# Substitutions in a minibinder against a bacterial protein-tyrosine-phosphatase

How does a small helical protein grip a surface made mostly of loops, where aromatic rings sit beside charged side chains and exposed backbone? The rings offer nonpolar area to cover, but any polar group buried along the way loses its water and needs a new partner. That is the problem this bacterial protein-tyrosine-phosphatase poses for a 64-residue minibinder.

Target sequence: MVKVLFVCLGNICRSPLAEGIMMKKLQEEGLEEKVYVDSAGTGSWHLGEQPDDRTFKVARKNGITLESLARQVSLDDLEMFDYILVMDENNLANVKQLDAEGYHHPKIYLMRDFEPSANQHPVPDPFWGTDEEFEHIHEVLNMALEYFIEHLKASSKL

Starting binder: QEITEEEREEFLKAFEKNKRKAEKAGRDYFTKKELRDLQKIVAHNPKLQELAKEVLKENGIPSH

Predicted starting complex, target first:
């Protein structure tokens, strides 16, 4: 079973949406028993909170179920998960700091690393924006996760 | 889009209100609701959004 963790700052916007999108795509392909999916945040300020209401709004619009509560990423996560997918460079730096020895750094990817482009763009933080930015990150995550699933298939991990 | 003085004043007033509330509660961070209250003020103007993030950073308060 492949274990995938999505990580952003607060675990209320980007990473819960990525988790929900991934679960929906796995269910549509009959792969949900082959992949364990979770999400976490680098910050600790929203622990135990539901996703942002705007995250729920874009998820419902797209037939995505969100059930996670915010939690903080830990060193145990780096040991347990096969893939740690972070949304931006700040997330990347913060997750790498948990792993002072660098042992788990090869498991840590930017969300968009599996796309064919040579330069990875971040999944921008939508918190301070409008509903349109939440719709935009849904589109970005949806495409990025198509490529990630193709990677999992091509690498014979499924 | 430039920030008007009215926009700046509205944001700073709400920020100070949140800061006093957090201080009384012994918090060095804003709750999700407190951050959303600020976000609603700045959502329409990207420059005002950047000001909000800068003010939070200058005060040691996580942007969320």
């Amino acid at each position: 079973m492949v274990k995938v963790l999505f990580v952003c700052l607060g675990n209320i916007c980007r990473s819960p949406l990525a988790e929900g999108i991934m679960m929906k795509k796995l269910q549509e392909e009959g792969l949900e028993e082959k992949v364990y999916v979770d999400s976490a945040g680098t910050g600790s300020w929203h622990l135990g909170e539901q996703p942002d209401d705007r995250t729920f709004k874009v998820a419902r619009k797209n037939g995505i179920t969100l059930e996670s509560l915010a939690r903080q990423v830990s060193l145990d996560d780096l040991e347990m998960f096969d893939y740690i997918l972070v949304m931006d460079e700040n997330n990347l730096a913060n997750v790498k700091q948990l792993d002072a020895e660098g042992y788990h750094h090869p498991k840590i990817y930017l969300m968009r690393d599996f796309e064919p482009s040579a330069n990875q763009h971040p999944v921008p933080d939508p918190f301070w924006g409008t509903d349109e930015e939440f719709e935009h990150i849904h589109e970005v995550l949806n495409m990025a996760l198509e490529y990630f699933i193709e990677h999992l298939k091509a690498s014979s991990k499924l | 889009q430039e920030i008007t003085e009215e926009e700046r004043e509205e944001f700073l007033k709400a920020f100070e209100k949140n800061k006093r509330k957090a201080e009384k509660a012994g918090r060095d961070y804003f709750t999700k609701k407190e951050l959303r209250d600020l976000q609603k003020i700045v959502a329409h103007n990207p420059k005002l959004q950047e000001l909000a993030k800068e003010v939070l950073k200058e005060n040691g308060i996580p942007s969320h």

Every structure and binding outcome here is a computer prediction, with nothing measured at the bench. Each design makes one substitution in the running best, which to begin with is the starting binder.

## Design 1: Gln39Pro

The binder's Gln39, in helix 2, lies against the target's Phe127 and Trp128 and hydrogen-bonds to the backbone of Gly129. Following Gln39Pro, this binder is predicted to bind much more weakly, and no reliable complex emerges. Proline cannot make that hydrogen bond and tends to kink helices, so both contact and shape probably suffer.

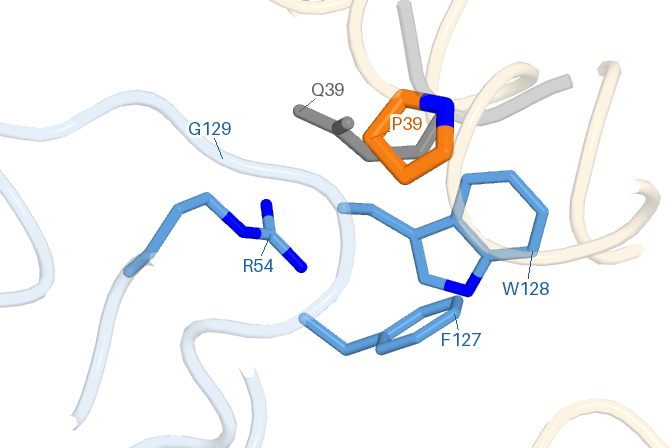
Gln39Pro near the target's Phe127, Trp128 and Gly129, with the old side chain gray, the new one orange and target residues blue. Each close-up shows one of several predicted models, with close polar atoms joined by dashes; only those that persist from model to model count as bonds in the text.

## Design 2: Ala43Asn

Ala43, also in binder helix 2, only grazes the target's Trp128, Gly129 and Thr130. If we introduce Ala43Asn, what we expect to see is looser binding. The binder's placement becomes uncertain. Asparagine is larger and less suited to helices, which may matter so close to the target loop.

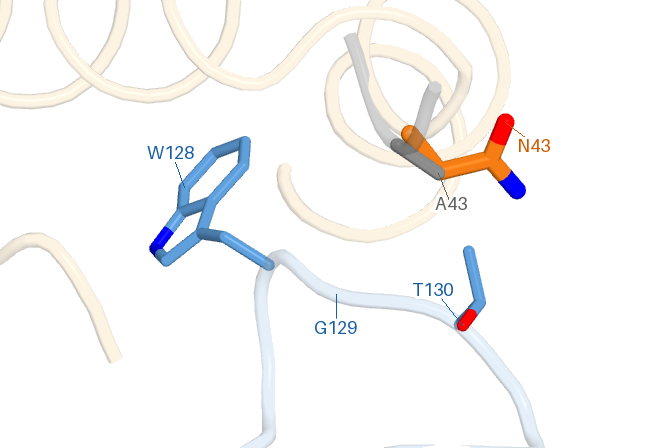
Ala43Asn beside the target's Trp128, Gly129 and Thr130.

## Design 3: Tyr29Trp

Tyr29 sits in a binder loop and rests against the target's Trp45. Tyr29Trp likely makes the binder, relative to the running best, a looser binder. The new ring still meets Trp45, but the binder's Lys32 loses contact with the target's Glu49. The extra bulk may disturb its neighbor without gaining a partner.

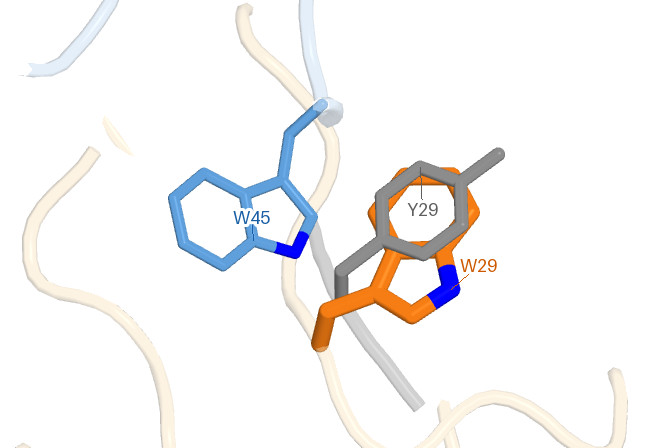
Tyr29Trp next to the target's Trp45.

## Design 4: Arg36Ala

Arg36, in binder helix 2, forms salt bridges with the target's Asp52 and Asp53. It also touches Phe127 and Arg54, despite sharing the latter's charge. Following Arg36Ala, predicted binding is far weaker, with no dependable bound arrangement. A methyl group offers the aspartates neither charge nor reach, which probably explains the loss.

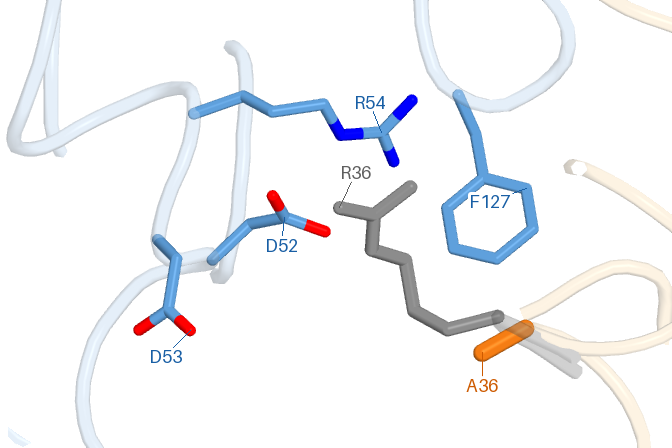
Arg36Ala with the target's Asp52, Asp53, Arg54 and Phe127.

## Design 5: His64Gly

His64, the binder's last residue, hydrogen-bonds to the target's Asp125 and leans on both it and Phe127. If we introduce His64Gly, we expect much looser binding. The complex cannot be modelled with confidence. Glycine leaves no side chain against Phe127 and adds flexibility, so the tail may be harder to hold in place.

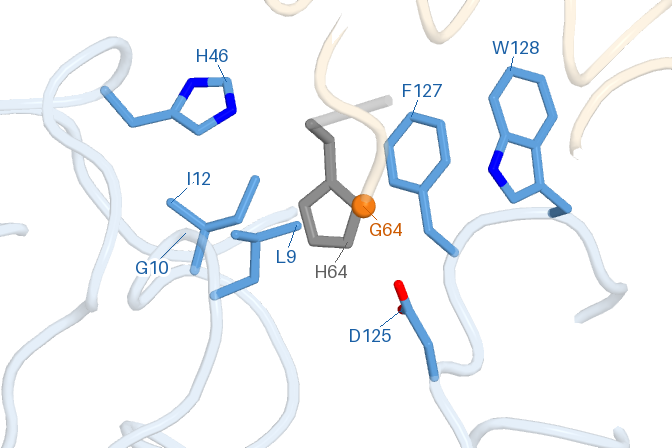
His64Gly among the target's Gly10, His46, Asp125 and Phe127.

## Design 6: Leu56Arg

Leu56, in binder helix 3, is one of the side chains surrounding the target's Trp128. Leu56Arg likely makes this a far looser binder than the running best. No trustworthy docking remains. Arginine presumably brings a water-loving charge to a spot where leucine gives the indole ring nonpolar cover.

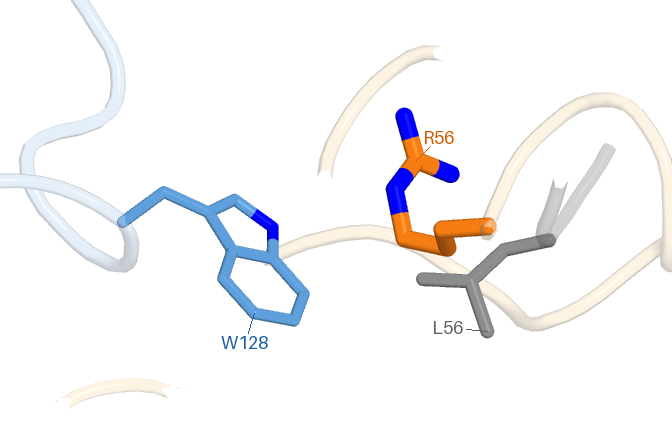
Leu56Arg beside the target's Trp128.

## Design 7: Lys53Phe

The binder's Lys53, a turn earlier in helix 3, also lies along the target's Trp128. Following Lys53Phe, the binder is predicted to bind more weakly. Phenylalanine keeps that contact, but the binder's Lys32 loses its touch on the target's Ile12 and its hydrogen bond to the Gln50 backbone. A rigid ring may shift the whole binder where a flexible chain can adapt.

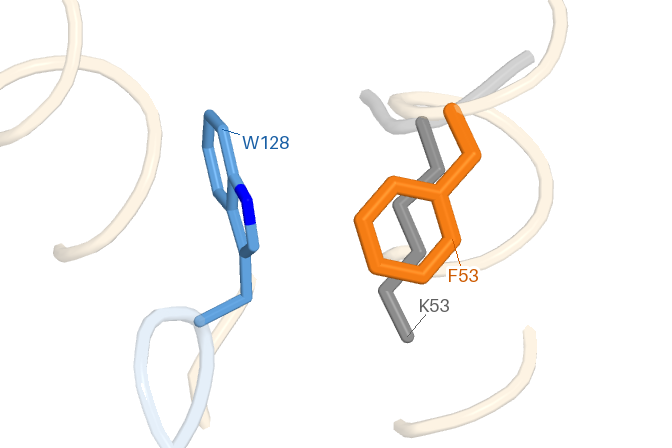
Lys53Phe against the target's Trp128.

## Design 8: Arg36His

The binder's Arg36 still pairs with the target's Asp52 and Asp53. If we introduce Arg36His, the expected result is much looser binding, without a credible bound structure. Histidine is polar but shorter and mostly neutral. Taken with the alanine result, this suggests that the position needs positive charge, long reach or both.

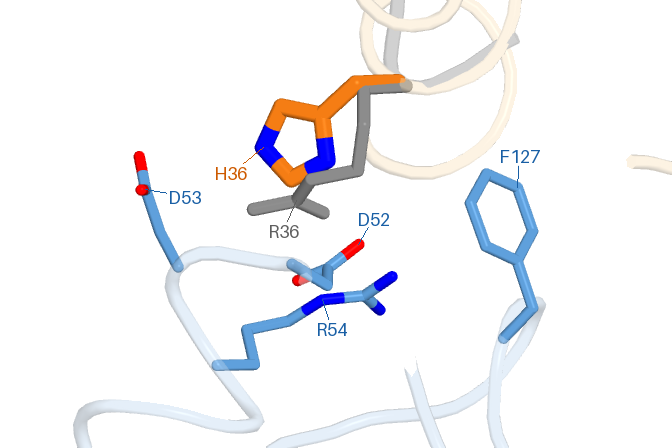
Arg36His facing the target's Asp52, Asp53 and Arg54.

## Design 9: Gln39Arg

The binder's Gln39 reaches past the target's Phe127 and Trp128 to the Gly129 backbone. Gln39Arg likely makes the binder far looser than the running best, and its position on the target is left unresolved. Arginine can donate hydrogen bonds, but its length may spoil the fit, and its charge could be unwelcome near the target's Arg54.

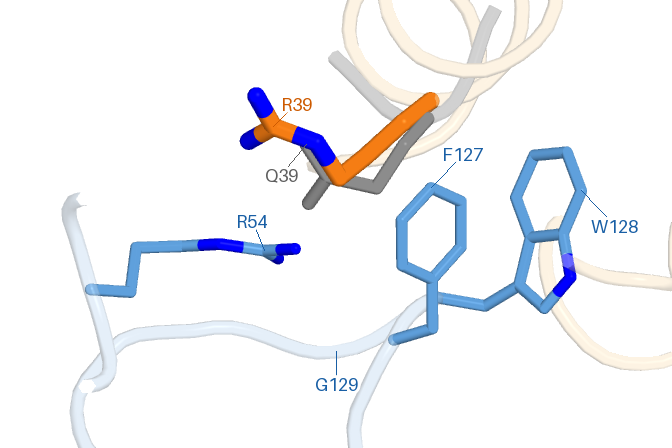
Gln39Arg near the target's Arg54, Phe127, Trp128 and Gly129.

## Design 10: His64Phe

The binder's His64 contacts the target's Phe127 and hydrogen-bonds to Asp125. Following His64Phe, the binder is predicted to bind about as strongly as before, so the substitution is not kept.

Phe64 gives up Asp125, touches the target's Ile12, His46 and Phe127, and makes a backbone-to-backbone hydrogen bond with Gly10. Meanwhile the binder's Lys32 loses Ile12 and His46, and its Ser63 loses a backbone hydrogen bond to Trp128. Gains and losses appear to cancel, and the Asp125 bond looks replaceable.

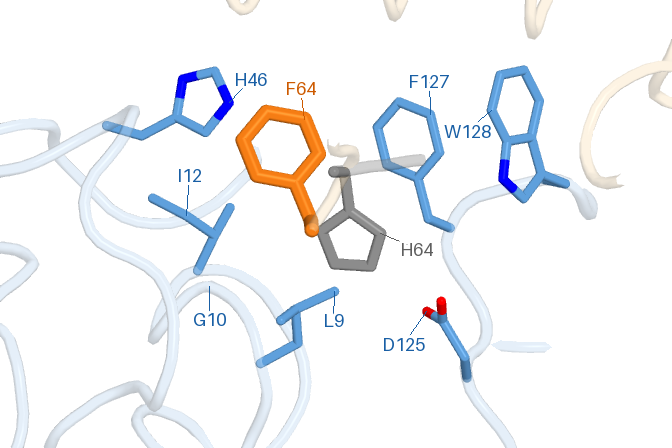
His64Phe among the target's Gly10, Ile12, His46, Asp125 and Phe127.

## Design 11: Lys32Thr

Lys32, in binder helix 2, stretches across the target's Ile12, His46 and Glu49 and hydrogen-bonds to the backbone of Gln50 and Pro51. If we introduce Lys32Thr, what we expect is much tighter binding. This design becomes the running best.

Thr32 sits against His46 and hydrogen-bonds to it and to Glu49. Lysine's backbone bonds are gone, so they seem not to repay the cost of confining a long, charged chain. A shorter, neutral residue probably settles here more easily.

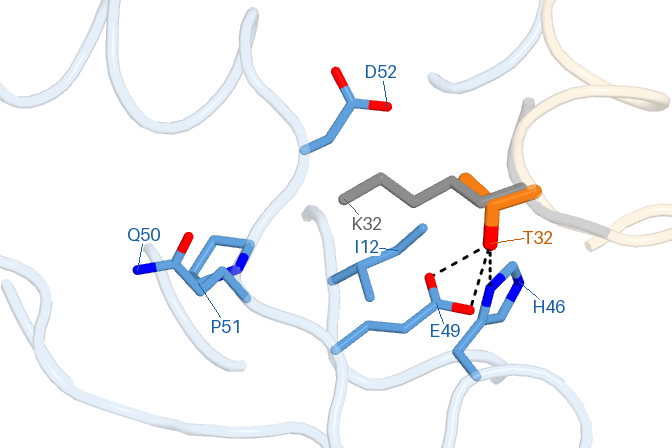
Lys32Thr with the target's Ile12, His46, Glu49, Gln50 and Pro51.

## Design 12: Gln49Phe

In the Thr32 background, the binder's Gln49 in helix 3 flanks the target's Trp128. Gln49Phe likely makes this a much looser binder than the running best. No convincing complex forms, so the cause is uncertain, but a phenyl ring may crowd the space that the tryptophan occupies.

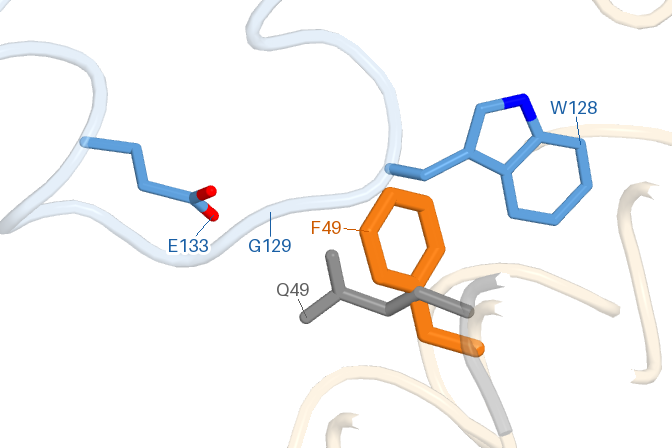
Gln49Phe near the target's Trp128, Gly129 and Glu133.

## Design 13: Thr32His

The binder's Thr32 hydrogen-bonds to the target's His46 and Glu49. Following Thr32His, predicted binding is about as strong as before, and threonine stays. His32 touches Ile12, His46, Asp52 and Phe127, with a hydrogen bond to Asp52 replacing threonine's. The trade seems even, suggesting that no particular hydrogen bond is required here.

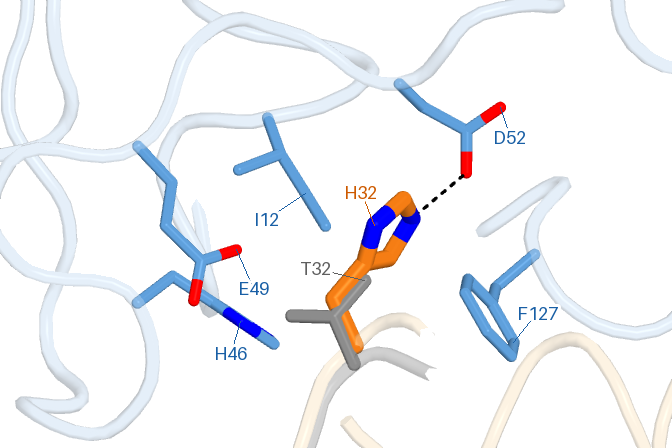
Thr32His among the target's Ile12, His46, Glu49, Asp52 and Phe127.

## Design 14: Thr32Leu

Besides its hydrogen bonds, the binder's Thr32 nestles against the target's His46. If we introduce Thr32Leu, we expect to see tighter binding, and Leu32 is carried into the running best.

Leucine covers Ile12, His46 and Glu49 with no side-chain hydrogen bond at all. It meets the same residues that lysine lay across, without the charge, and it suits a helix better than threonine does. Nonpolar fit therefore seems to count for more here than polar pairing.

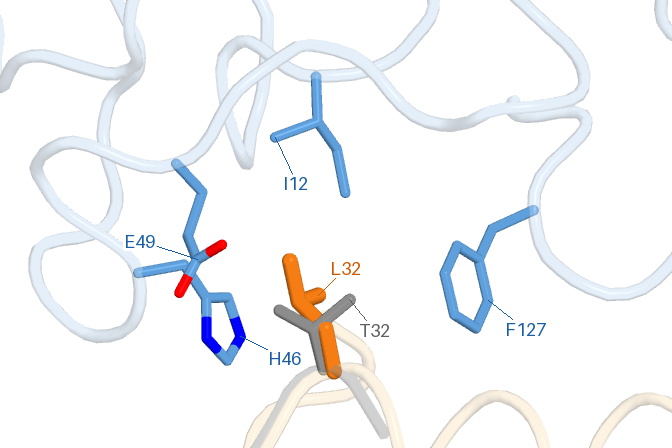
Thr32Leu against the target's Ile12, His46 and Glu49.

## Design 15: His64Ala

With Leu32 in place, the binder's His64 touches the target's Leu9, Asp125 and Phe127. It hydrogen-bonds to Asp125 and, through its own backbone, to His46. His64Ala likely makes the binder tighter than the running best, and this design takes over.

Ala64 keeps the Phe127 contact and forms a backbone-to-backbone hydrogen bond with the target's Gly10. The binder's Ser63 now bonds to Trp128 through its side chain instead of its backbone. A methyl group may let the tail seat without phenylalanine's bulk or glycine's floppiness, although those two were tested with Lys32 present.

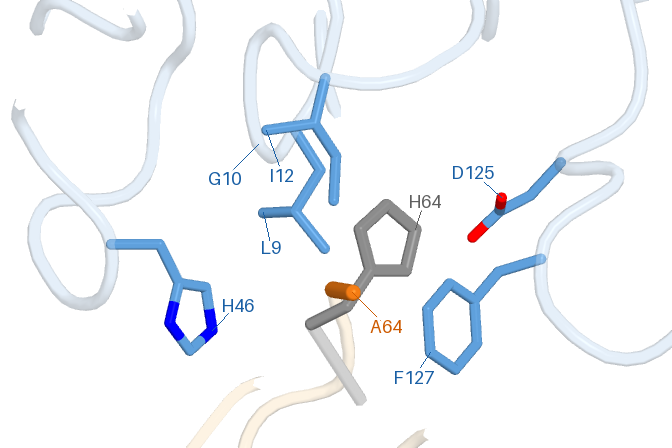
His64Ala with the target's Leu9, Gly10, His46, Asp125 and Phe127.

## Design 16: Ala64Ser

The binder's Ala64 touches the target's Phe127 and pairs with the Gly10 backbone. Following Ala64Ser, the binder is predicted to bind more weakly. Ser64 keeps Phe127 but trades the Gly10 bond for histidine's bonds to Asp125 and His46, and the binder's Ser63 reverts to its backbone bond. The hydroxyl appears to draw the tail back into the less favorable arrangement.

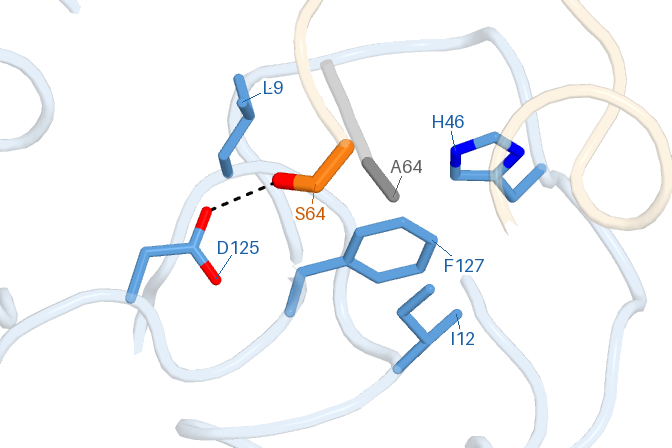
Ala64Ser near the target's His46, Asp125 and Phe127.

## Design 17: Tyr29Trp

The binder's Tyr29 still rests on the target's Trp45, now in a design carrying Leu32 and Ala64. If we introduce Tyr29Trp here, what we expect is steady binding, so tyrosine stays. The indole reaches His46 as well as Trp45, without evident benefit. The earlier penalty may be absent because there is no Lys32 to disturb, though position 64 has changed too.

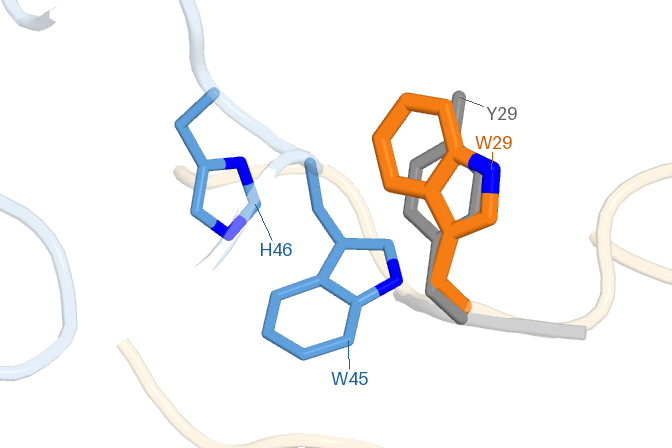
Tyr29Trp beside the target's Trp45 and His46.

## Design 18: Leu35Phe

Leu35, in binder helix 2, fits against the target's Phe127 and Trp128. Leu35Phe likely makes this a far looser binder than the running best. Phe35 meets both rings, but the binder's Ala52 loses contact with Trp128, and the tail loses its hydrogen bonds from Ser63 to Trp128 and Ala64 to Gly10. The larger side chain probably wedges its neighbors away from the target.

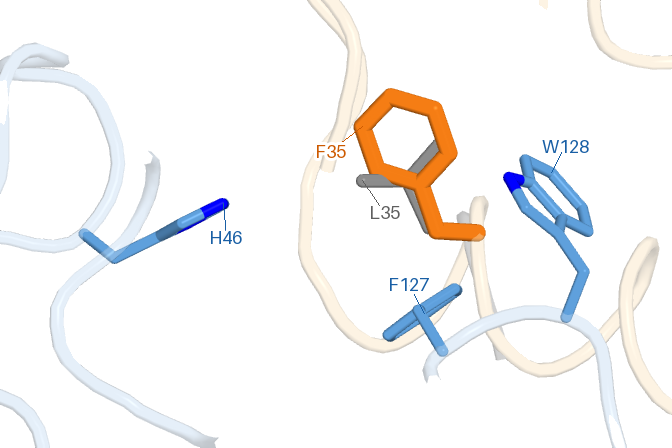
Leu35Phe against the target's Phe127 and Trp128.

## Design 19: Gln39Trp

The binder's Gln39 retains its contacts with the target's Phe127 and Trp128 and its bond to Gly129. Following Gln39Trp, predicted binding is much weaker.

Trp39 preserves the Gly129 bond and the Trp128 contact, but touches Arg54 in place of Phe127. The binder's Arg36 also loses contact with Arg54 and Phe127. The hydrogen bond alone seems insufficient, and all the substitutions at this position are consistent with a need for glutamine's slim, neutral shape.

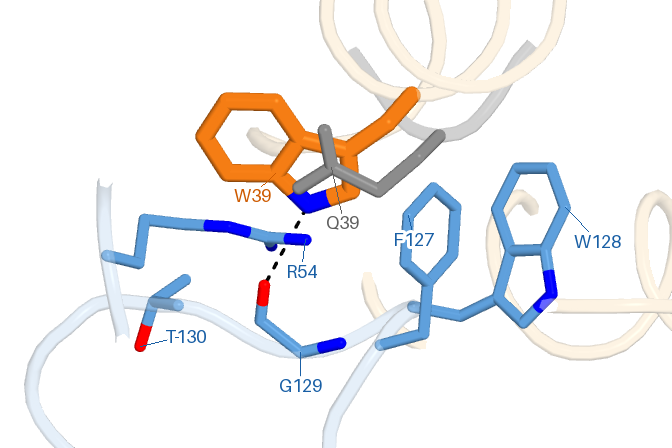
Gln39Trp among the target's Arg54, Phe127, Trp128 and Gly129.

## The best design and what this target wants

The best design overall carries Lys32Leu, reached by way of threonine, and His64Ala. It is predicted to bind far more strongly than the starting binder, with a confidently modelled interface.

Final binder: QEITEEEREEFLKAFEKNKRKAEKAGRDYFTLKELRDLQKIVAHNPKLQELAKEVLKENGIPSA

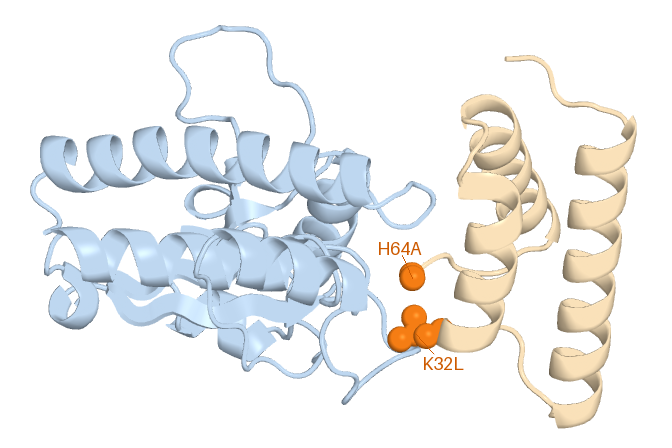
The whole final complex, with the target pale blue, the binder pale orange and the side chains that differ from the start as orange spheres.

The predictions favor a close-fitting cradle for the target's Trp128, formed by the binder's Leu35, Leu38, Gln39, Gln49, Ala52, Lys53 and Leu56. Leucine suits positions 35 and 56, and a neutral glutamine at 39 reaches the Gly129 backbone. Beside this cradle, they favor arginine at 36 for the target's Asp52 and Asp53, and a small residue at 43.

At binder position 32, a medium-sized nonpolar side chain does best against the target's Ile12, His46 and Glu49. At 64, alanine is favored, touching Phe127 while its backbone bonds to Gly10. Tyrosine at 29 is enough for the target's Trp45, which the binder's Pro62 also contacts.

The predictions argue against new aromatic rings at 35, 39, 49 or 53, arginine at 39 or 56, proline at 39, lysine at 32, and glycine or serine at 64. On this surface, they favor side chains that fit the available space, even at the price of a hydrogen bond.